User: The target is a chalcone isomerase domain-containing protein from Betaproteobacteria.

Target sequence: MNKGLAVLAIALSIGMGGVAHAQPIELEGVKFEPTVQVGGQTLQLNGAGIRTRAIFKVYVAGLYVPQKSTDPNALLAQKGPRRVAIHMLRNVDAETFATSLADGLKANHTEQQLAAFKAQADALTANLKAIGEAKKGDAIFFEFTPEAGTRIVVNGQPRGNPIPGEDFFAAVLRIWLGNRPADSDLKKGMLGG

Starting binder sequence: SDTPAELEEQAREVERSFRQAVVLQEKVKRTGTRAAEDERDQFLAELAELLNPREKRMLAAVFRDQAPELLPVFERMIAQ

Predicted starting complex, target first:
């Protein structure tokens, strides 16, 4: 009778010891849960890092994907729901934040690619500017679902119209994961280390 | 308008920005290299982009008072 419980307890202990791969990440007092639900699908935390500009820590960001990888090309090729979860560590005005994203798109794409998704990029920057100042403590998610497209979600509330196109969300991800990332230490963190 | 706590945080960030700018300017003076000048200029350009208008005014005032050689460089970055 007690042998079955002891075996189960040993198996649970071994299983709990293996949970290290599902541990949350905490950066700058911000906790990234190991999984989240997006569009009815469970996403896994691929990694998280700190965005630094000058000497300031501006935000932390976590990447949530259906399938973890350390290869940026594998992550960029994935389909389905995905999230870049940003938590602001200081205030950034709307124009500065939108300009940084636009610069990231420009840095990581050819002129032909930029022309191909210009309407979506303009809509994204307009949606971001309409939010106003990003305040310290704000949670700002760049989130994709196949049903809606790309959305900006601020403190749990969708803002602006969704922007269709799976290829466009891959372009958005290149801001952080491309060959000229916004912050190379942040990219390393989002790739898992 | 900002709360007293927010104003104190802004002042701390301006002080940190000033101290780092002085470190970079001392490196320019010590080495005389274009690389050191570029590092200083890039730092000041990032501050001009990142700081809000009040923080920029506070930093400019600190430069004017304590490191006047940095003020025209910073003002050029603001004008960009």
């Amino acid at each position: 009778m007690n042998k079955g419980l002891a075996v189960l307890a040993i198996a649970l202990s071994i299983g709990m010891g293996g949970v290290a791969h599902a541990q949350p990440i905490e950066l700058e007092g911000v906790k990234f849960e190991p999984t989240v639900q997006v569009g009815g699908q469970t996403l896994q935390l691929n990694g998280a890092g700190i965005r630094t500009r000058a000497i300031f820590k501006v935000y932390v960001a976590g990447l949530y994907v259906p399938q973890k990888s350390t290869d940026p090309n594998a992550l960029l090729a994935q389909k389905g729901p995905r999230r870049v979860a940003i938590h602001m560590l200081r205030n950034v005005d709307a124009e500065t934040f939108a300009t940084s994203l636009a610069d990231g798109l420009k840095a990581n794409h050819t002129e032909q690619q930029l022309a191909a998704f210009k309407a979506q990029a303009d809509a994204l920057t307009a949606n971001l500017k309409a939010i106003g100042e990003a305040k310290k403590g704000d949670a700002i998610f760049f989130e994709f679902t196949p049903e809606a497209g790309t959305r900006i979600v601020v403190n749990g509330q969708p803002r602006g119209n969704p922007i269709p196109g799976e290829d466009f969300f891959a372009a958005v991800l290149r801001i952080w994961l491309g060959n000229r990332p916004a912050d190379s230490d942040l990219k390393k963190g989002m790739l898992g280390g | 308008s900002d709360t007293p706590a927010e104003l104190e945080e802004q002042a701390r960030e301006v002080e940190r920005s000033f101290r780092q700018a002085v470190v970079l300017q001392e490196k320019v003076k010590r080495t005389g290299t274009r690389a050191a000048e570029d590092e200083r200029d890039q730092f000041l350009a990032e501050l001009a982009e990142l700081l809000n208008p009040r923080e920029k005014r506070m930093l400019a005032a600190v430069f004017r008072d304590q490191a006047p050689e940095l003020l025209p460089v910073f003002e050029r970055m603001i004008a960009q």

Every structure and every change in binding discussed here is computed rather than measured.

Suppose the binder has aspartate in place of Glu46. Is it predicted to become a poorer binder?

Reply: No, a better one by prediction. In the binder's second helix, Glu46 touches target Ala54 and hydrogen-bonds to its backbone. The shorter Asp46 lacks that bond in this model, but still touches Ala54 and now meets target Arg53, forming a salt bridge. That pairing may explain the gain, although several other contacts also change. This variant becomes the template, the design that receives the next edit.

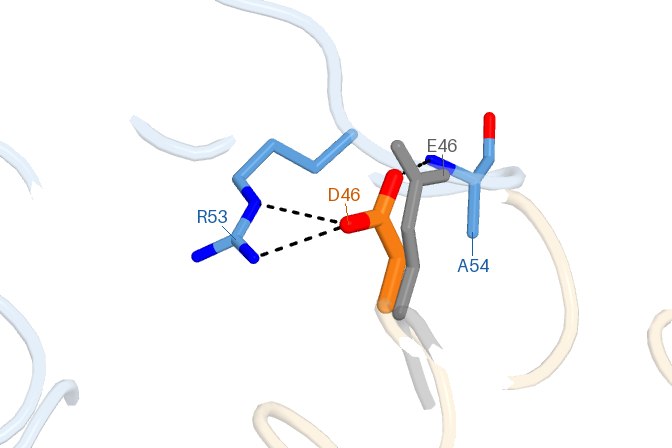
Aspartate in place of Glu46 beside target Arg53 and Ala54, with the old side chain gray, the new one orange and target residues blue. Here and below, any dashes link polar atoms that lie close in one sampled model; the description keeps to bonds found in a majority of the models.

User: Tell me whether aspartate in place of Glu49 gains or loses predicted affinity.

Reply: It gains predicted affinity. Glu49, also in the second helix, already forms a salt bridge with target Arg53 and touches target Thr96. Asp49 keeps both and also rests against Arg53, suggesting that a shorter acid fits this arginine more snugly. The edit joins the template.

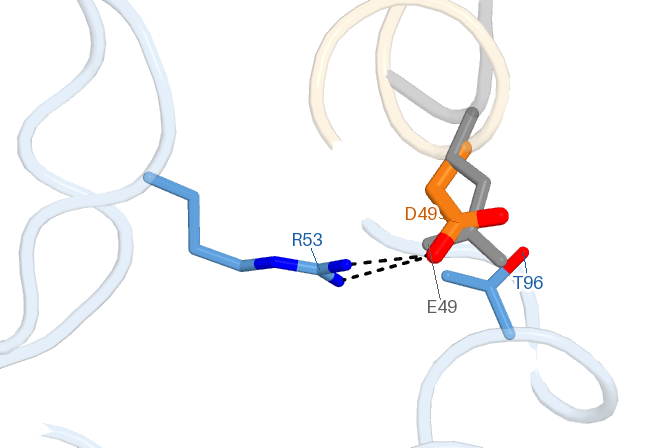
Aspartate in place of Glu49, with target Arg53 and Thr96.

User: Does leucine in place of Glu13 cost us anything in modelled binding?

Reply: Yes, modelled binding drops. Glu13, in the first helix, lies against target Phe56 and forms a salt bridge with target Arg90. Leucine keeps the ring contact but has no charge to offer the arginine, which probably accounts for the loss. Glu13 stays.

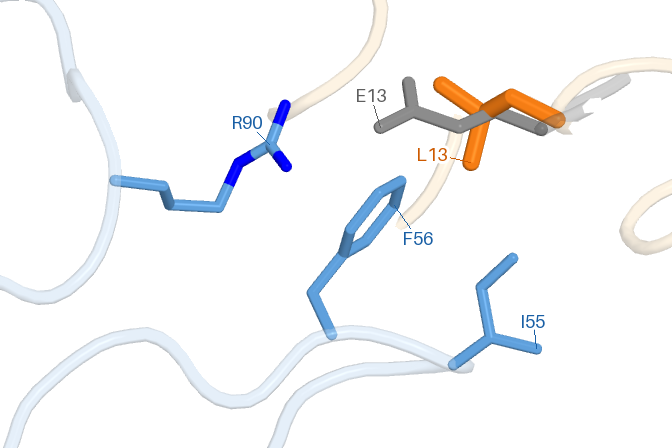
Leucine in place of Glu13, with target Ile55, Phe56 and Arg90.

User: Would you expect glutamate in place of Arg16 to help the binder engage the target?

Reply: Yes, it is expected to help. Both side chains touch target Ile55 from the first helix, so the contacts don't explain the gain. A negative charge may simply suit a surface that carries target Arg53 and Arg90. Glu16 is carried forward.

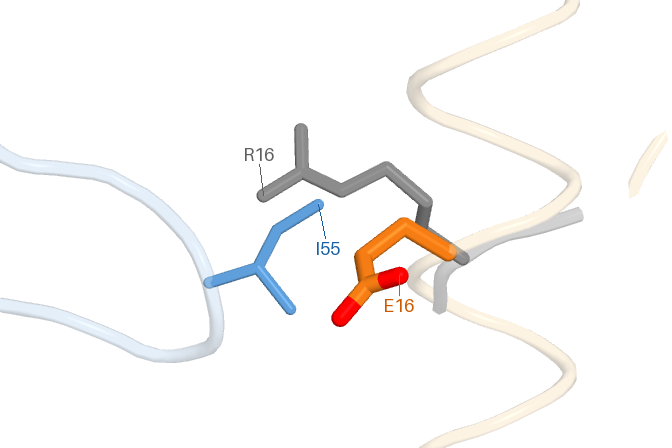
Glutamate in place of Arg16, with target Ile55.

User: Does methionine in place of Glu13 make the computed association less stable?

Reply: Yes, it is computed to be much less stable. Like leucine, methionine keeps the contact with target Phe56 and gives up the salt bridge to target Arg90, again pointing to the charge. Binder Glu16 also leaves target Ile55, and a new backbone hydrogen bond between binder Leu50 and Arg90 does not appear to compensate. The template is unchanged.

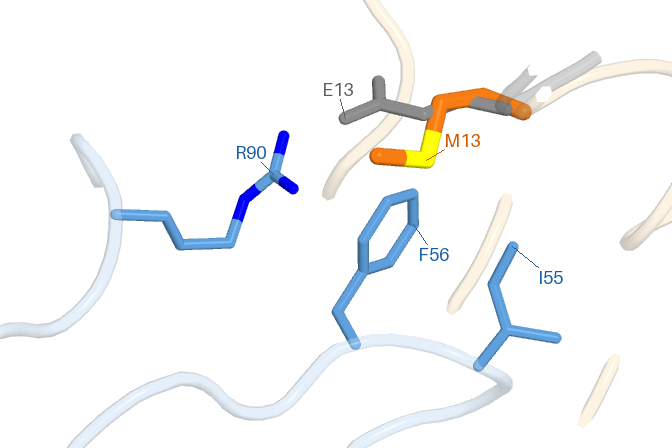
Methionine in place of Glu13, with target Ile55, Phe56 and Arg90.

User: Would glutamate back in place of Asp46 be predicted to bind less well than the template?

Reply: Yes, the prediction is far weaker binding. In the current template, Asp46 touches target Arg53 and Ala54, with a salt bridge to the first and a hydrogen bond to the backbone of the second. Glutamate retains only a touch on Ala54, and binder Asp49 loses target Thr96. Some contacts appear elsewhere, including a salt bridge from binder Glu55 to target Arg90, but the extra methylene seems to misplace an important carboxylate. Asp46 stays.

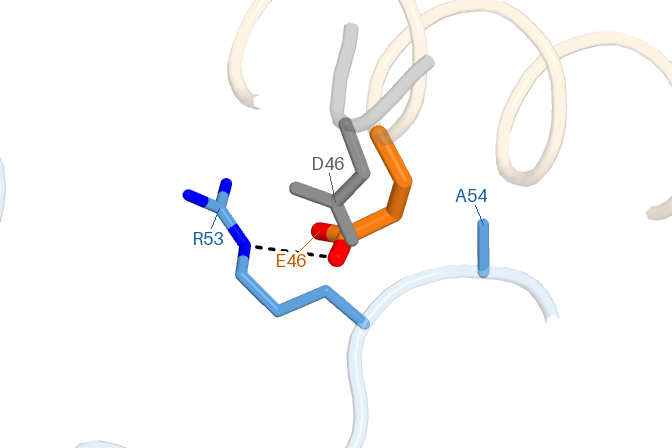
Glutamate in place of Asp46, with target Arg53 and Ala54.

User: Suppose phenylalanine sits in place of Leu50. Does that make a poorer binder in the model?

Reply: Yes, a much poorer one in the model. Leu50, at the end of the second helix, nestles against target Arg53 and Phe56. Phenylalanine keeps Arg53 but trades Phe56 for target Val58, Val92 and Thr96, while binder Asp49 loses its close packing with Arg53. Reaching more residues apparently does not repay disturbing that fit. The template keeps Leu50.

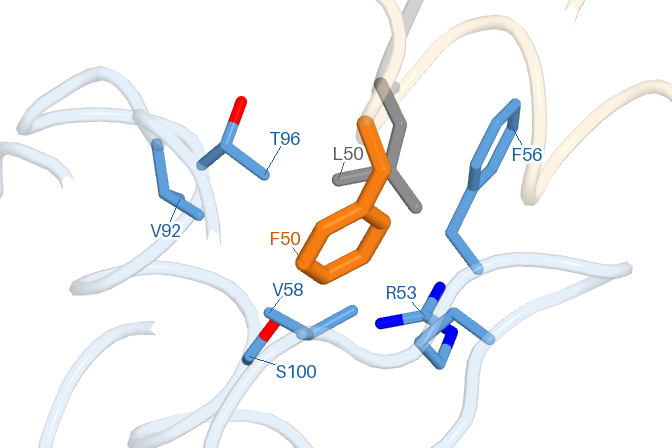
Phenylalanine in place of Leu50, with target Arg53, Phe56, Val58, Val92 and Thr96.

User: Tell me whether tryptophan in place of Leu50 raises or lowers computed affinity.

Reply: It lowers computed affinity sharply. The variant cannot be placed reliably on the target, so there are no trustworthy contacts to compare with leucine's. The large ring may be too bulky for the space by target Arg53 and Phe56. The edit is dropped.

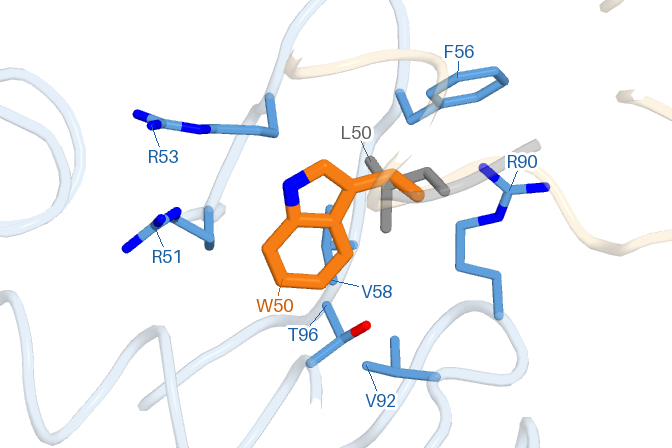
Tryptophan in place of Leu50, with target residues including Arg53, Phe56, Val58 and Arg90.

User: Does tyrosine in place of Asp46 cost any predicted binding?

Reply: Yes, a great deal of predicted binding is lost. The bound arrangement is uncertain here too. On chemical grounds, a large neutral ring is unlikely to reproduce aspartate's hold on target Arg53 and the Ala54 backbone. Asp46 remains.

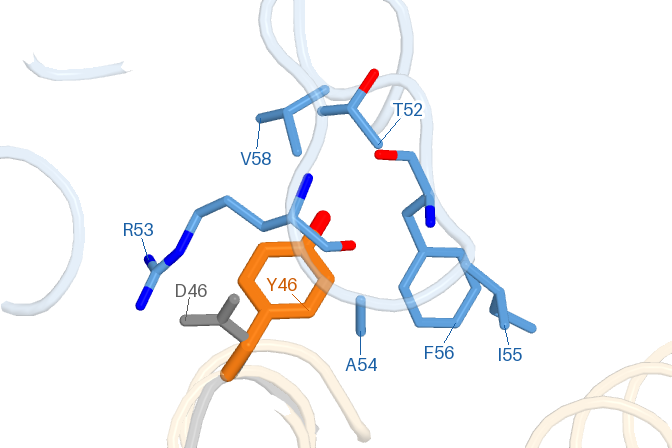
Tyrosine in place of Asp46, laid onto the template's pose, with target residues including Arg53, Ala54, Ile55 and Phe56.

User: Would you expect aspartate in place of Leu51 to help engagement?

Reply: No, it is expected to hinder engagement severely. Leu51, in the loop after the second helix, leans on target Phe56. Aspartate instead touches target Asn91 and lies near the negative target Glu133, while binder Asp49 loses target Thr96. Exchanging a hydrophobic contact for charge repulsion is the likely problem. Leu51 stays.

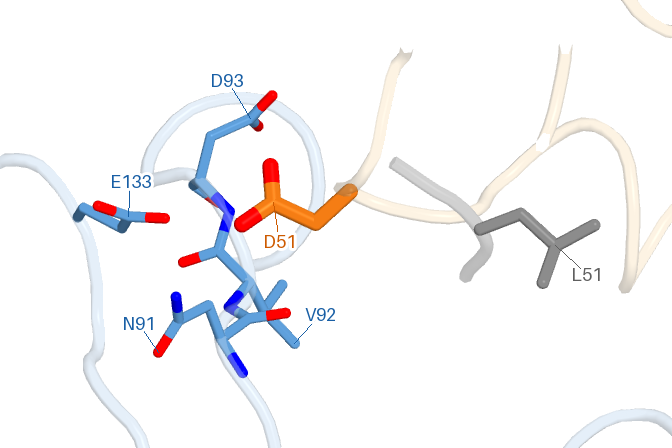
Aspartate in place of Leu51, with the old binder laid onto the new pose beside target Asn91, Val92, Asp93 and Glu133.

User: Does arginine in place of Asp46 destabilize the modelled association?

Reply: Yes, the modelled association is far less stable. No dependable structure of the complex emerges, but a long positive side chain would plausibly repel target Arg53, which aspartate attracts. This step leaves the template alone.

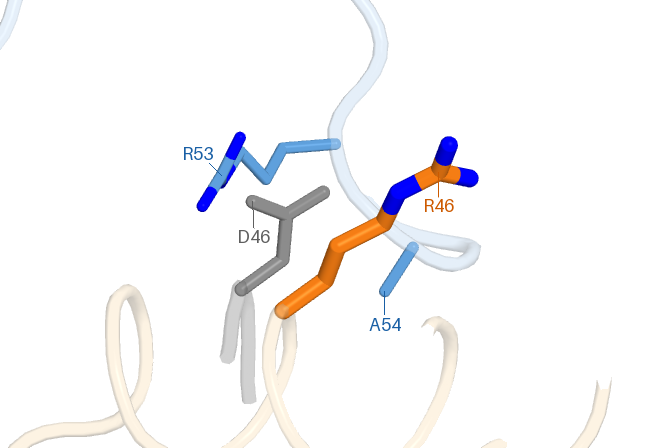
Arginine in place of Asp46, with target Arg53 and Ala54.

User: With glutamine in place of Leu50, is the variant predicted to bind less well than the template?

Reply: Yes, it is predicted to bind much less well. Glutamine still touches target Phe56 and adds hydrogen bonding to target Arg90, partly through the backbone. However, it loses target Arg53, and binder Asp49 slips off target Thr96. The new polar bonds seem a poor substitute for leucine's nonpolar fit, and Leu50 is retained.

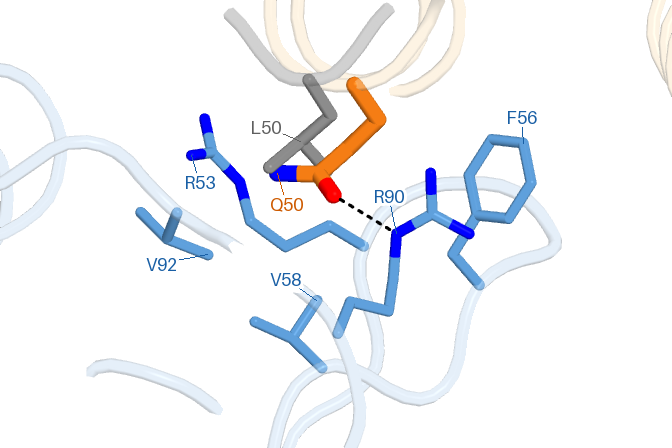
Glutamine in place of Leu50, with target Arg53, Phe56, Val58, Arg90 and Val92.

User: Suppose histidine stands in place of Asp49. Do you expect a poorer binder?

Reply: Yes, a far poorer one is expected. Histidine keeps the contact with target Thr96, but offers target Arg53 only a hydrogen bond where aspartate provides packing and a salt bridge. Histidine is mostly neutral, so the missing charge probably matters. Asp49 stays.

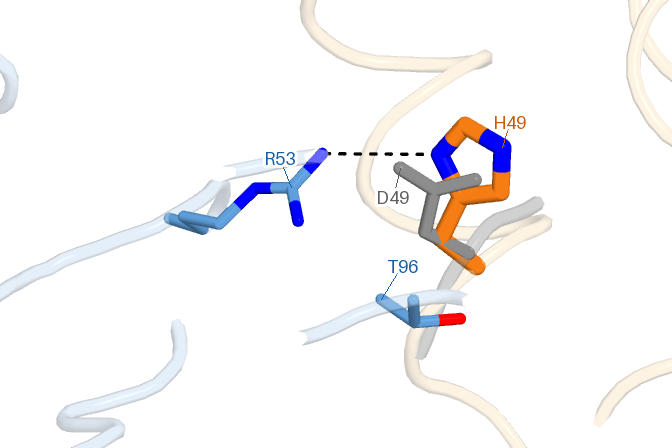
Histidine in place of Asp49, with target Arg53 and Thr96.

User: Tell me whether glutamine in place of Ser17 gains or loses modelled affinity.

Reply: It loses modelled affinity by a wide margin. Ser17, in the first helix, only grazes target Ile55. Glutamine presses against both Ile55 and target Phe56, but binder Phe43 then loses Ile55 and binder Leu47 loses target Ala54. The longer side chain may wedge this target loop away from the second helix. The template keeps serine.

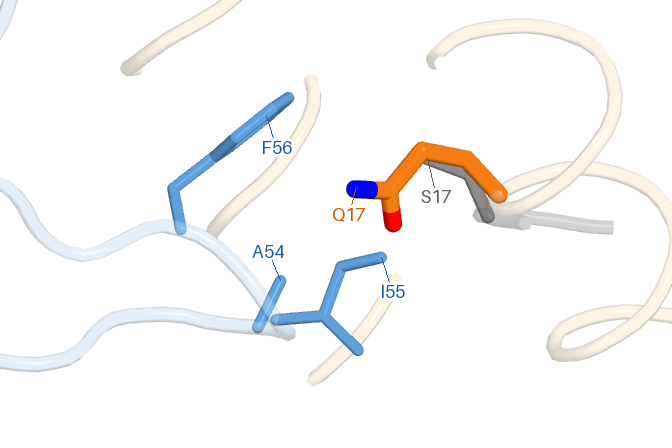
Glutamine in place of Ser17, with target Ala54, Ile55 and Phe56.

User: Does glutamine in place of Glu55 cost us any computed binding?

Reply: No, computed binding improves. Binder Glu55, in the third helix, pairs with target Arg90 in the starting design, but has no consistent target partner in the current template. Neither does glutamine, so the contacts leave this gain unexplained. Gln55 enters the template.

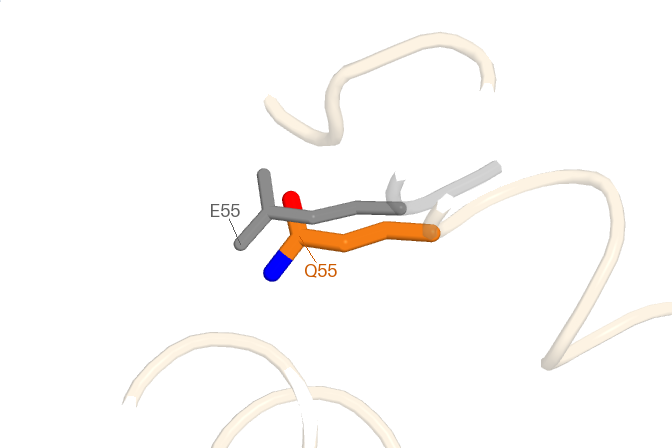
Glutamine in place of Glu55, with no target residue near enough to be drawn.

User: Would you expect proline in place of Leu47 to help the binder engage?

Reply: No, engagement is predicted to suffer greatly. Leu47 touches target Ala54, whereas proline meets target Phe56. Nearby, binder Asp46 also picks up Phe56, binder Leu50 gains a backbone hydrogen bond with target Arg90, and binder Phe43 loses target Ile55. Proline lacks the backbone amide hydrogen that a helix relies on, so it may distort the second helix. Leu47 remains.

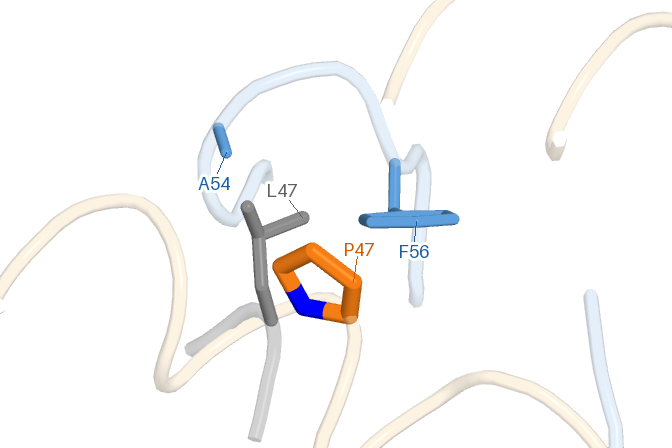
Proline in place of Leu47, with target Ala54 and Phe56.

User: Does methionine in place of Ser17 make the predicted association less stable?

Reply: Yes, predicted stability falls steeply. Methionine reaches target Ile55 and Phe56, as glutamine does, and binder Leu50 gains target Val58. Yet binder Glu16 and Phe43 both lose Ile55, and binder Leu47 loses target Ala54. Similar losses with a polar and a nonpolar replacement suggest that size is the trouble. Ser17 stays.

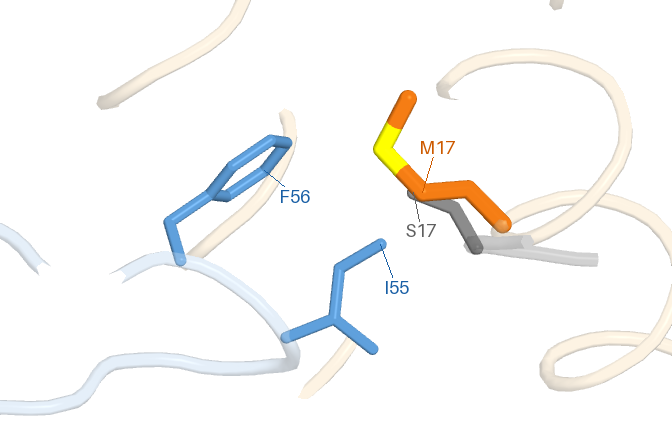
Methionine in place of Ser17, with target Ile55 and Phe56.

User: With arginine in place of Glu13, would the modelled variant bind less well than the template?

Reply: Yes, far less well as modelled. Arginine touches target Ile55 as well as Phe56, but the salt bridge to target Arg90 disappears and the binder shifts on the target. Repulsion between the two arginines may add to the cost of removing the acid. Glu13 is kept.

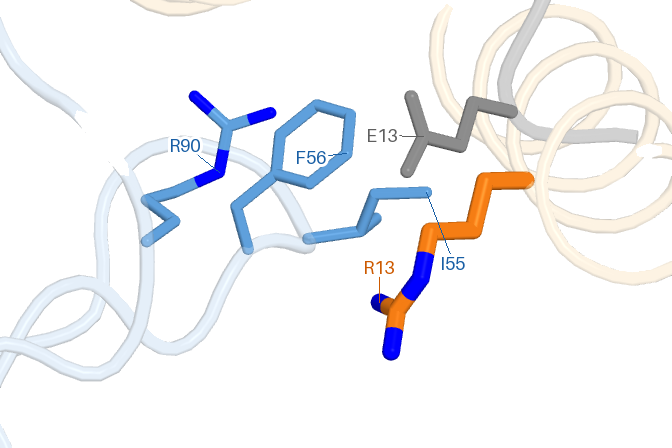
Arginine in place of Glu13, with target Ile55, Phe56 and Arg90.

User: Which design ranks best overall, and what does this target want from a binder?

Reply: The best has glutamate in place of Arg16, aspartate in place of both Glu46 and Glu49, and glutamine in place of Glu55. It is predicted to bind far better than the start, and its interface is modelled with confidence.

Final binder sequence: SDTPAELEEQAREVEESFRQAVVLQEKVKRTGTRAAEDERDQFLADLADLLNPRQKRMLAAVFRDQAPELLPVFERMIAQ

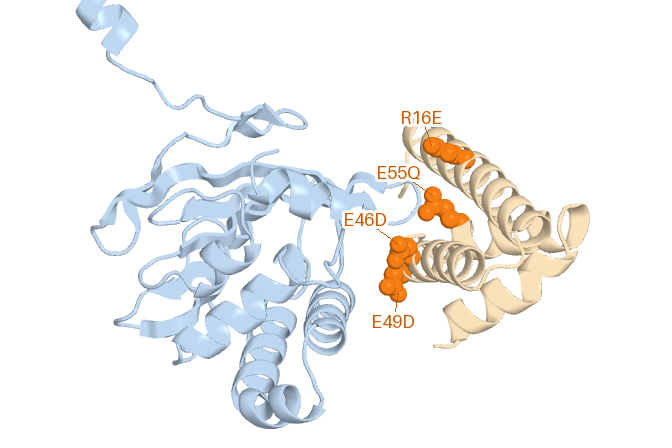
The whole final complex, with the target pale blue, the binder pale orange and the side chains that differ from the start as orange spheres.

The predictions favor acids facing the target's arginines, with modestly sized hydrophobic residues around target Phe56. Binder positions 46 and 49 both pair with target Arg53 and do better with aspartate than glutamate, and Asp46 also bonds to the target's Ala54 backbone. Binder Glu13 pairs with target Arg90 while touching Phe56.

On the target's stretch from Ala54 to Phe56, binder Phe43 covers Ala54 and Ile55, binder Leu47 meets Ala54, and binder Leu50 and Leu51 rest on Phe56. The predictions also prefer a small residue at binder position 17, along with glutamate at 16 and glutamine at 55, although contacts explain neither of those last two.

In the binder, the predictions argue against removing or reversing the charge at 13 or 46, neutralizing 49, and putting a long side chain at 17, proline at 47, an aromatic ring or glutamine at 50, or an acid at 51.